# Side-chain changes in a nanobody against a nucleotidyl transferase domain protein

The target is a polymerase nucleotidyl transferase domain-containing protein from the Terrabacteria group, and the binder is a nanobody (VHH).

Target sequence: MIKGSIMKLKQLLFKKRKEILRIAAKHGAYNIRIFGSVARGEDNENSDIDFLIDYDLSKTSSWFPMGLIVELETLLKHKVDIATDDSLHEFIRDKILEEAIKL

Starting nanobody: QVQLVESGGALVQPGGSLRLSCAASGFTDTIVQMRWYRQAPGKEREWVAAIRIRNGRTTYEDSVKGRFTISRDDARNTVYLQMNSLKPEDTAVYYCAATTTYYKYDGYRVLWESHWGQGTQVTVSS

This is the structural model for those sequences.
Amino acid sequence: MIKGSIMKLKQLLFKKRKEILRIAAKHGAYNIRIFGSVARGEDNENSDIDFLIDYDLSKTSSWFPMGLIVELETLLKHKVDIATDDSLHEFIRDKILEEAIKL
Amino acid sequence: QVQLVESGGALVQPGGSLRLSCAASGFTDTIVQMRWYRQAPGKEREWVAAIRIRNGRTTYEDSVKGRFTISRDDARNTVYLQMNSLKPEDTAVYYCAATTTYYKYDGYRVLWESHWGQGTQVTVSS
């Protein structure tokens, strides 16, 4: 088999969906969505992975969201950024919510 | 560079009241949420209350609902925690935290980052 094809990150995320959701829940995060270049299908092998999440502060550690980021980066081998819909800048909020894809 | 300074911690009797303050300085325009945490001896730091800067929405941990109130000065740089009906189990070092986000260049990216104060001691004892 020739290994010349590169999997799009969206496909990788859905392949690893169960583990991503388990890690997120461990850190108090839920309603895990993706946005940005991966959600739009514009990613390449060097793209960051942008997650949009909800969270429950009573279930998070004081390190939140750094522990979540580190574990997801370890799993996915890509840089991970975390955002929430209530912390999004108003100029981009509607755009991000519209393009977001639920895992 | 956001800097947070808590004040107002004291020794109070059970049933008493106390107001904590958290003054923010530096790049305060990046703050999207202010939070209060507490850490009792030998326990992990736990969340107490939060206020969202954009819309003023407040949330509380269940054991403090109805007793504690988080609020913000209209000047936007100071957050308060009004603590009423204090109990011995409220004894802890109280920490203020700020959630900051940044635009990352032209990609409209948002980065979550947390900044912490140094804490103020609250002791509830007879």
């Amino acid at each position: 088999m020739i290994k010349g094809s590169i999997m799009k990150l969206k496909q990788l995320l859905f392949k690893k969906r169960k583990e991503i959701l388990r890690i997120a829940a461990k850190h108090g995060a839920y309603n895990i969505r993706i946005f940005g270049s991966v959600a739009r299908g514009e990613d390449n092998e060097n793209s960051d992975i942008d997650f949009l999440i909800d969270y429950d502060l009573s279930k998070t550690s004081s390190w939140f969201p750094m522990g979540l980021i580190v574990e997801l980066e370890t799993l996915l081998k890509h840089k991970v950024d975390i955002a929430t819909d209530d912390s999004l800048h108003e100029f981009i909020r509607d755009k991000i919510l519209e393009e977001a894809i639920k895992l | 560079q956001v800097q947070l300074v808590e004040s107002g911690g004291a020794l109070v009797q059970p049933g008493g009241s106390l107001r904590l303050s958290c003054a923010a300085s530096g790049f305060t325009d990046t703050i999207v949420q202010m939070r209060w945490y507490r850490q009792a001896p030998g326990k992990e730091r736990e969340w107490v209350a939060a206020i969202r800067i954009r819309n003023g929405r407040t949330t509380y941990e269940d054991s403090v609902k109805g007793r504690f109130t988080i609020s913000r000065d209209d000047a936007r740089n100071t957050v308060y925690l009004q603590m009423n009906s204090l109990k011995p189990e409220d004894t802890a070092v109280y920490y203020c935290a700020a959630t900051t986000t940044y635009y990352k260049y032209d990609g409209y990216r948002v980065l979550w980052e947390s900044h912490w104060g140094q804490g103020t001691q609250v002791t509830v004892s007879s």

The site spans helices, strands and loops, mostly in target segments D54 to M66 and K79 to I92, where nonpolar side chains lie among serines, threonines and aspartates. Numbering runs sequentially along each chain and follows no antibody scheme. None of these nanobodies has been made or assayed, so every structure and effect on binding is a prediction. Each variant is built on, and compared with, the best design so far, called the baseline.

## Variant 1: V110I

Binder V110, in CDR3, rests against target A83 and L88, and isoleucine extends it by one carbon. Predicted affinity is about the same, so the baseline keeps valine. I110 touches A83 but no longer L88, which suggests that the extra carbon adds little useful packing in this pose.

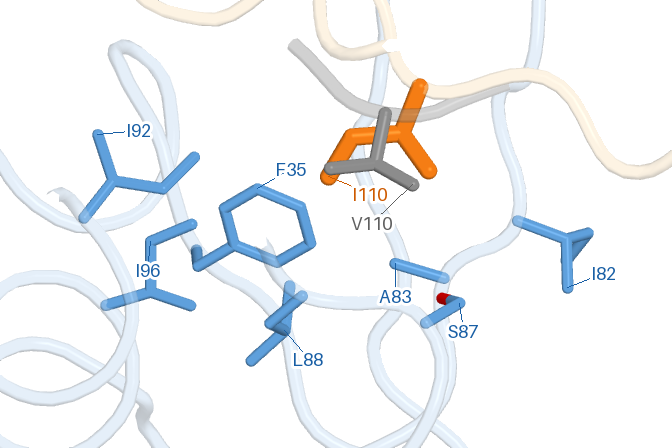
V110I near target A83 and L88, with the old side chain gray, the new one orange and target residues blue. The close-ups each come from a single predicted structure, whose polar contacts are dashed; only those that persist from model to model count as bonds in the text.

## Variant 2: Q33W and W112V

Binder Q33, in CDR1, hydrogen-bonds to target Y55, while W112, in CDR3, lies against target Y55, F64, P65 and T84. With tryptophan at 33 and valine at 112, the variant is expected to be a weaker binder. It has no reliable modelled pose. Crowding at 33 and lost packing at 112 are both plausible, and this pair cannot distinguish them.

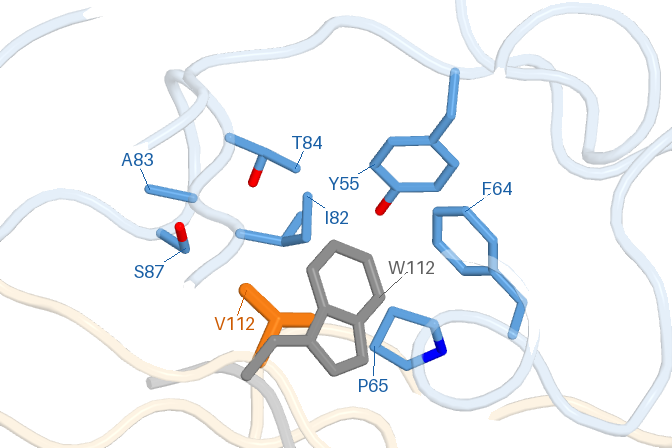
W112V among target Y55, F64, P65 and T84.

## Variant 3: R52N

In CDR2, binder R52 leans on target D86 and forms a salt bridge with it. The change to asparagine is computed to be unfavorable. The new pose is uncertain, but a short, neutral amide cannot form a salt bridge, and that loss is the likely cost.

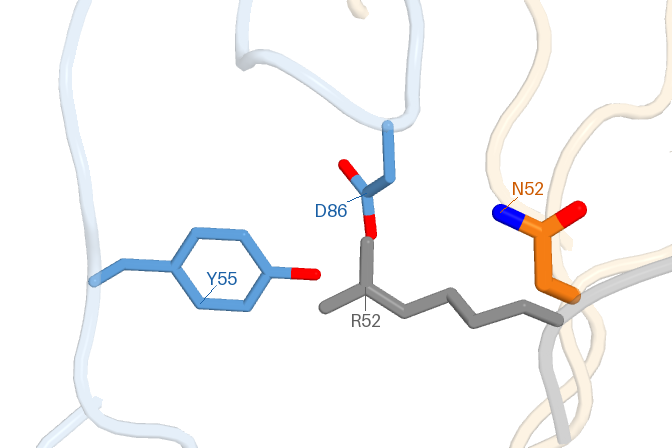
R52N beside target Y55 and D86.

## Variant 4: W112I

This time binder W112 changes alone, with isoleucine replacing the ring that meets target Y55, F64, P65 and T84. Predicted affinity is lower, and the complex cannot be modelled with confidence. Isoleucine is also hydrophobic, so the position probably depends on something more particular to tryptophan, such as its broad, flat surface.

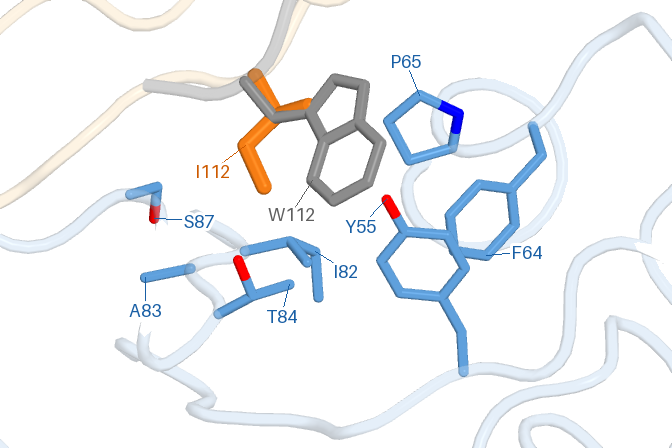
W112I with target Y55, F64, P65 and T84 around it.

## Variant 5: L111Y and W112E

Binder L111, which touches target D81, becomes tyrosine, and its neighbour W112, set against the patch around target P65, becomes glutamate. The calculation disfavors the pair and gives no dependable pose. A carboxylate is costly to bury against a largely nonpolar surface, although the tyrosine may also contribute.

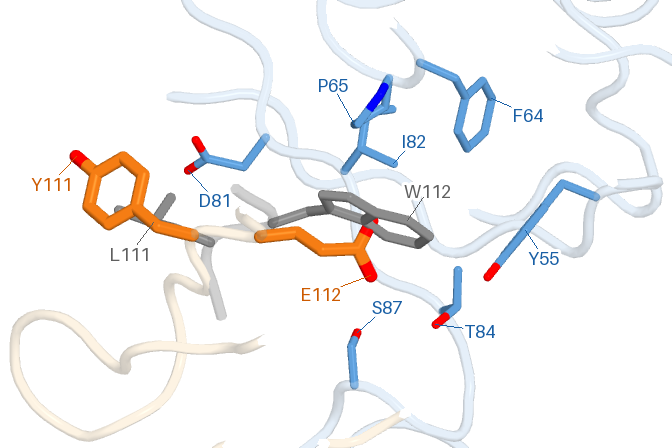
W112E and L111Y near target Y55, F64, P65, D81 and T84.

## Variant 6: R35Y

Binder R35, in CDR1, lies against target L57. With tyrosine there, the variant is inferior by the score. Its placement on the target is too uncertain to assign contacts. One possibility is that a rigid ring fits poorly where a flexible arginine can bend.

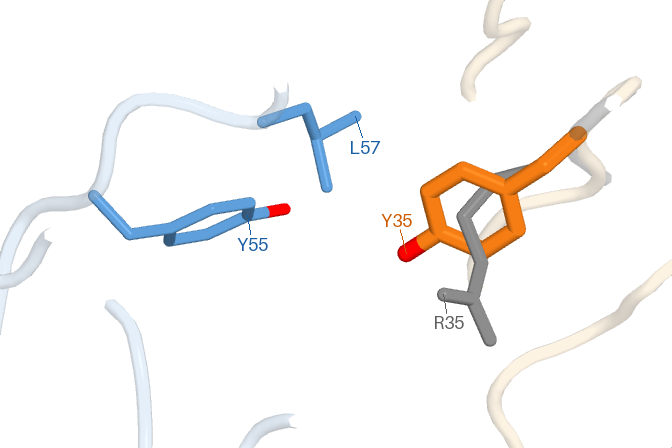
R35Y near target Y55 and L57, with the variant laid onto the earlier design's pose.

## Variant 7: R52E

Glutamate reverses the charge of binder R52, the salt-bridge partner of target D86. A weaker binder is expected, and the starting design remains the baseline. No trustworthy pose emerges, but repulsion from D86 is a reasonable guess. Together with R52N, this points to a preference for positive charge at 52.

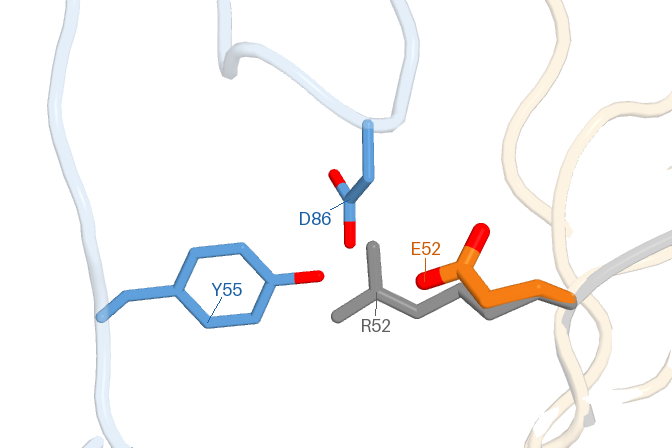
R52E beside target Y55 and D86, with the variant superimposed on the earlier design's pose.

## Variant 8: S114F

Binder S114, in CDR3, only grazes target F64. With phenylalanine in its place, predicted affinity is much higher, and this variant becomes the baseline.

F114 lies against target S62, W63, F64 and M66, so the gain probably comes from covering a largely nonpolar surface that serine is too small to reach. The whole pose also shifts. Binder R35 leaves target L57 and hydrogen-bonds to target T60 and the S61 backbone. Binder Q33 gains contact with L57 as binder W47 loses it, and binder R52 loses its close packing against target D86. One change can thus alter the surroundings of positions already tried.

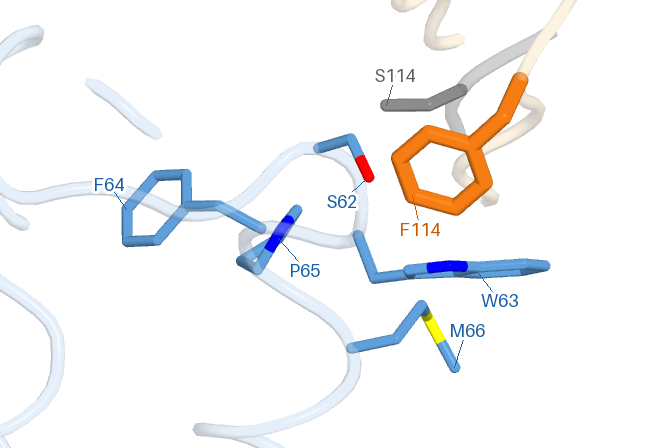
S114F against target S62, W63, F64 and M66.

## Variant 9: Y108G and V110I

In the shifted pose, binder Y108 of CDR3 contacts target F35, K95 and I96, while binder V110 just brushes target D81, I82 and A83. Glycine at 108 together with isoleucine at 110 is computed to be favorable, and both changes are carried forward.

I110 now sits firmly along those same strand residues, and G108 is left with a glancing contact to D81. Binder Y103 loses its hydrogen bonds to the backbone of target S87 and H89, and binder F114 moves off target S62. Closer packing on the strand, perhaps helped by glycine's flexibility, may outweigh these losses. V110I alone makes little difference in the earlier pose but is not isolated in this one, so neither change can take the credit.

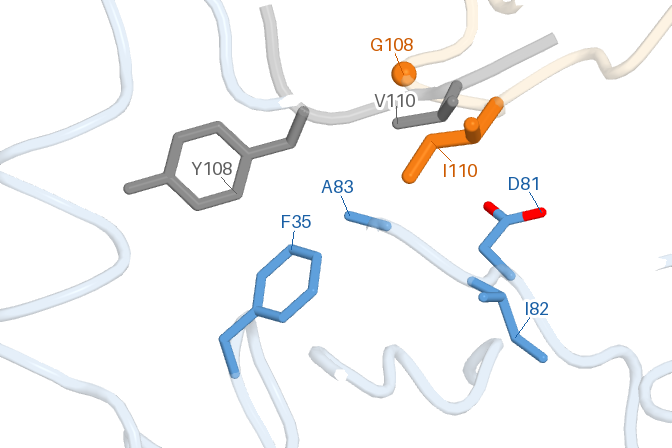
Y108G and V110I near target F35, D81, I82 and A83, with the old binder laid onto the new pose.

## Variant 10: Q33I

Binder Q33 now touches target Y55 and L57 and still hydrogen-bonds to Y55. Isoleucine here is favored by the calculation and joins the baseline. I33 keeps the packing and gives up the hydrogen bond. An aromatic ring and a leucine probably suit a nonpolar partner better, since an amide must shed water to make a bond that may only repay that cost.

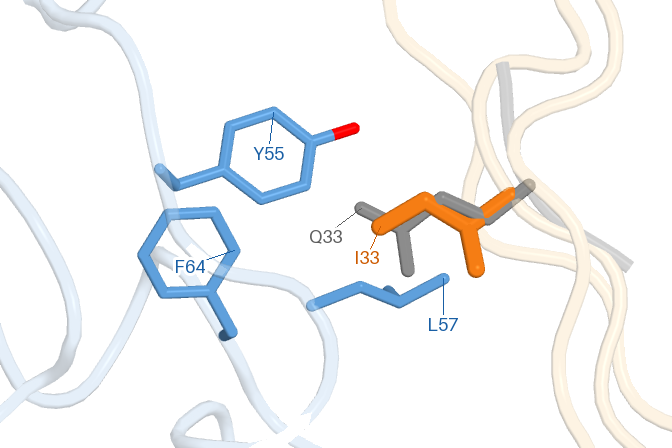
Q33I beside target Y55, L57 and F64.

## Variant 11: R52L

In this baseline, binder R52 forms salt bridges with target D54 and D86, hydrogen-bonds to the side chain and backbone of target Y55, and lies along Y55 and L57. The leucine variant is inferior by the score.

L52 preserves the packing but none of the polar bonds. Binder R54 also loses its hydrogen bond to the D86 backbone, while binder V32 gains contact with target S87. Nonpolar contact alone seems unable to replace a positive group placed between aspartates.

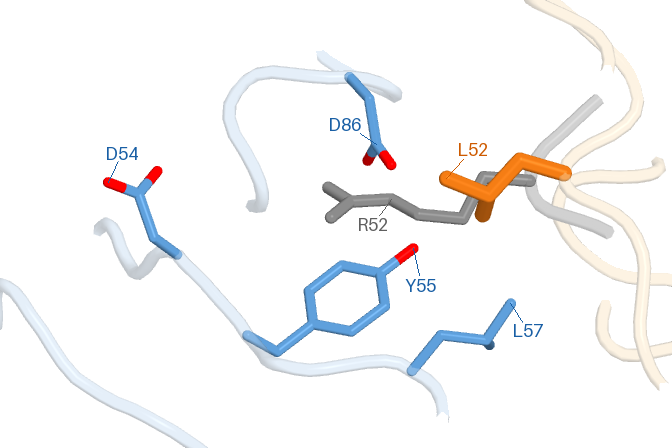
R52L among target D54, Y55, L57 and D86.

## Variant 12: Y103F

Binder Y103, in CDR3, rests on target I92, and phenylalanine removes only its hydroxyl. Predicted affinity is essentially unchanged, so tyrosine stays. F103 makes no lasting contact with the target, which suggests that touching I92 is worth little.

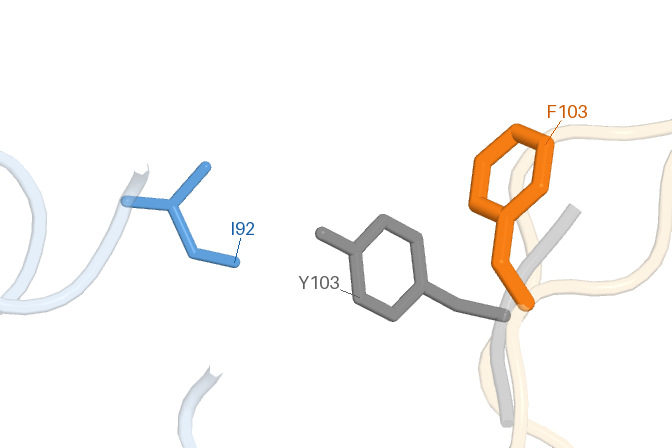
Y103F next to target I92.

## Variant 13: Y103L

Leucine removes the ring through which binder Y103 meets target I92. This change is computed to be roughly neutral, and the baseline stands. L103 also has no persistent target contact, supporting the view that this position is peripheral in the current pose.

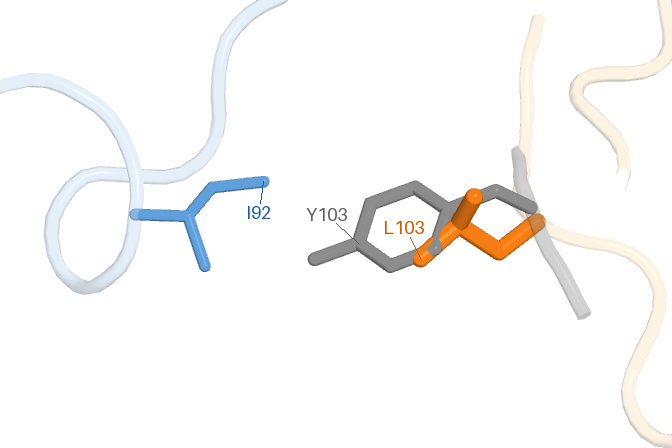
Y103L next to target I92.

## Variant 14: R35Q

Binder R35 hydrogen-bonds to target T60 and the S61 backbone. With glutamine, the design is expected to bind more weakly. Q35 has no stable hold on the target, and a new contact between binder V32 and target S87 does not compensate. Glutamine can donate hydrogen bonds, but it is probably too short to reach this loop.

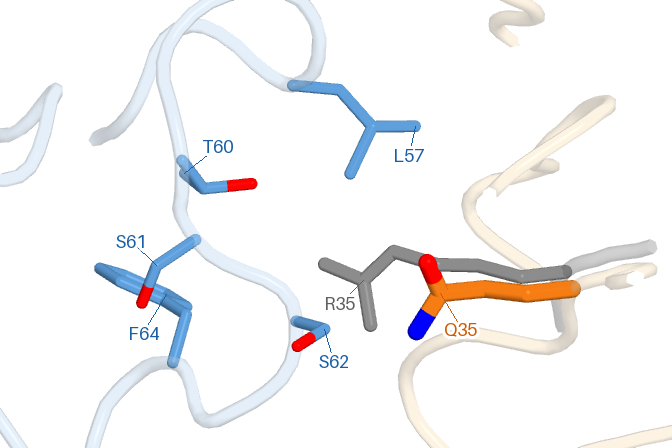
R35Q near target L57, T60, S61 and S62.

## Variant 15: I33T and G108E

Binder I33, against target Y55 and L57, becomes threonine, and binder G108, which skims target D81, becomes glutamate. Predicted affinity is lower.

T33 keeps Y55 but loses L57, and E108 makes only slight contact with target D48 and D81. Binder R109 loses its packing against D48, while binder R54 gains a hydrogen bond to the backbone of target L88. Reduced nonpolar contact at 33 or a negative charge near aspartates at 108 could explain the result, and their shares are unknown.

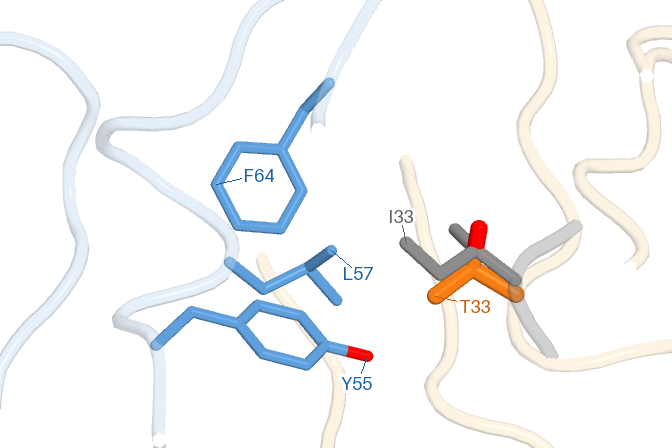
I33T beside target Y55, L57 and F64.

## Variant 16: R52W

Tryptophan replaces binder R52, which bridges target D54 and D86 and contacts target Y55 and L57. The calculation strongly disfavors this change.

W52 still lies against Y55 and L57 and hydrogen-bonds to Y55 and D86, but the salt bridges are gone. Binder I33 also loses Y55, and binder R35 loses its bonds to target T60 and S61. New contacts from binder I110 to target F35 and from binder W116 to target W63 do not offset this. The bulky ring appears to disturb its neighbours as well as removing the charge, which may be why it costs more than leucine.

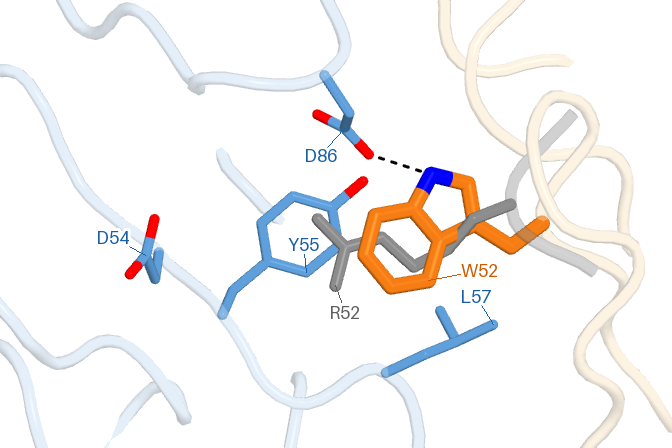
R52W among target D54, Y55, L57 and D86.

## Variant 17: F114R

Binder F114 covers target W63, F64 and M66. With arginine there, the variant is about level by the score, and phenylalanine is retained.

R114 rests against W63 and hydrogen-bonds to target S62, while binder R54 loses its bond to the backbone of target D86. Arginine's long chain and flat, charged tip can pair well with an aromatic ring. The position may therefore need enough size to reach W63 more than it needs a ring of its own.

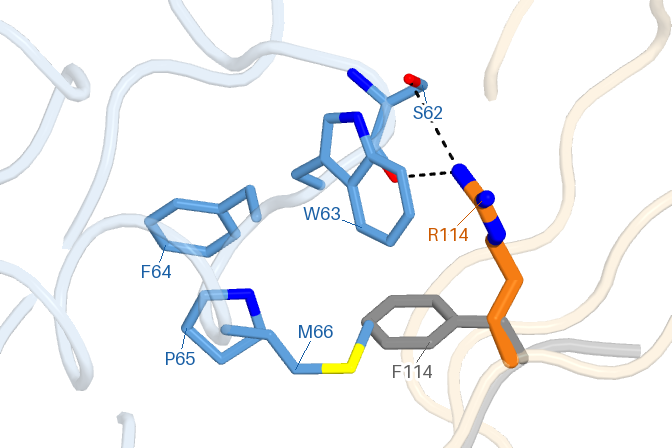
F114R against target S62, W63, F64 and M66.

## Variant 18: W112F

Binder W112 now sits against target P65 and T84 and hydrogen-bonds to the backbone of target I82. With phenylalanine, predicted affinity is far lower.

F112 touches P65 and I82, but it misses T84 and has no ring NH to donate the hydrogen bond. Nearby, binder I110 loses its packing and backbone hydrogen bond with target D81, and binder R109 loses its packing against target D48, although binder T101 gains contact with target S87. Tryptophan's size and NH probably help hold this stretch of CDR3 along the target strand.

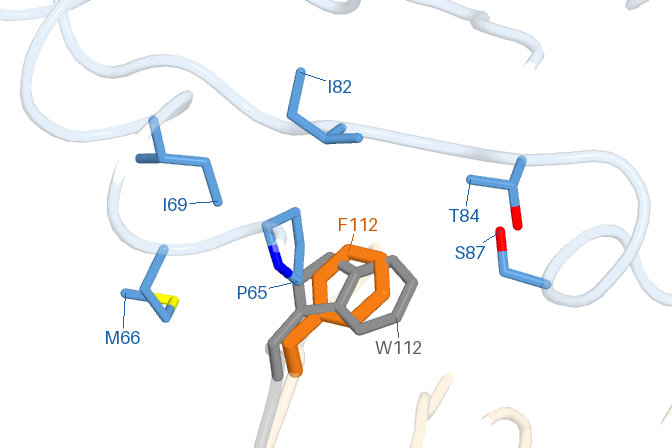
W112F near target P65, I82 and T84.

## The final design

The best design overall is variant 10, which carries Q33I, Y108G, V110I and S114F. It is expected to be a much stronger binder than the start, and its interface is modelled with confidence.

Final nanobody: QVQLVESGGALVQPGGSLRLSCAASGFTDTIVIMRWYRQAPGKEREWVAAIRIRNGRTTYEDSVKGRFTISRDDARNTVYLQMNSLKPEDTAVYYCAATTTYYKYDGGRILWEFHWGQGTQVTVSS

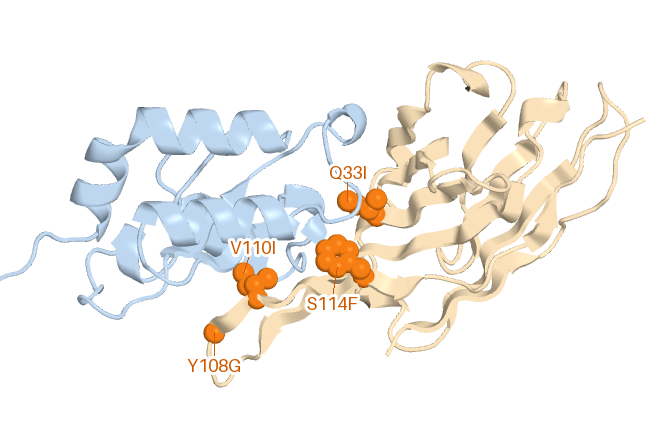
The whole final complex, with the target pale blue, the binder pale orange and the side chains that differ from the start as orange spheres.

## What this target wants from a binder

In CDR3, the predictions favor tryptophan at 112, where it combines packing against target P65 and T84 with a hydrogen bond to the strand backbone. At 114 they favor a large side chain that reaches target W63, with phenylalanine and arginine doing about equally well. Binder G108 and I110 are favored as a pair, with I110 along target D81 to A83. Between them, binder R109 forms salt bridges with target D48 and D81, though no variant tests its importance. Binder position 103 tolerates tyrosine, phenylalanine or leucine.

In CDR1 and CDR2, the predictions favor nonpolar isoleucine at 33 against target Y55 and L57, arginine at 35 to reach target T60 and S61, and arginine at 52 to pair with target D54 and D86.

The changes to avoid, by these calculations, are smaller side chains at binder 112, even an aromatic one, neutral or acidic replacements at 52, and glutamine or tyrosine at 35. Threonine at 33 combined with glutamate at 108 is also disfavored.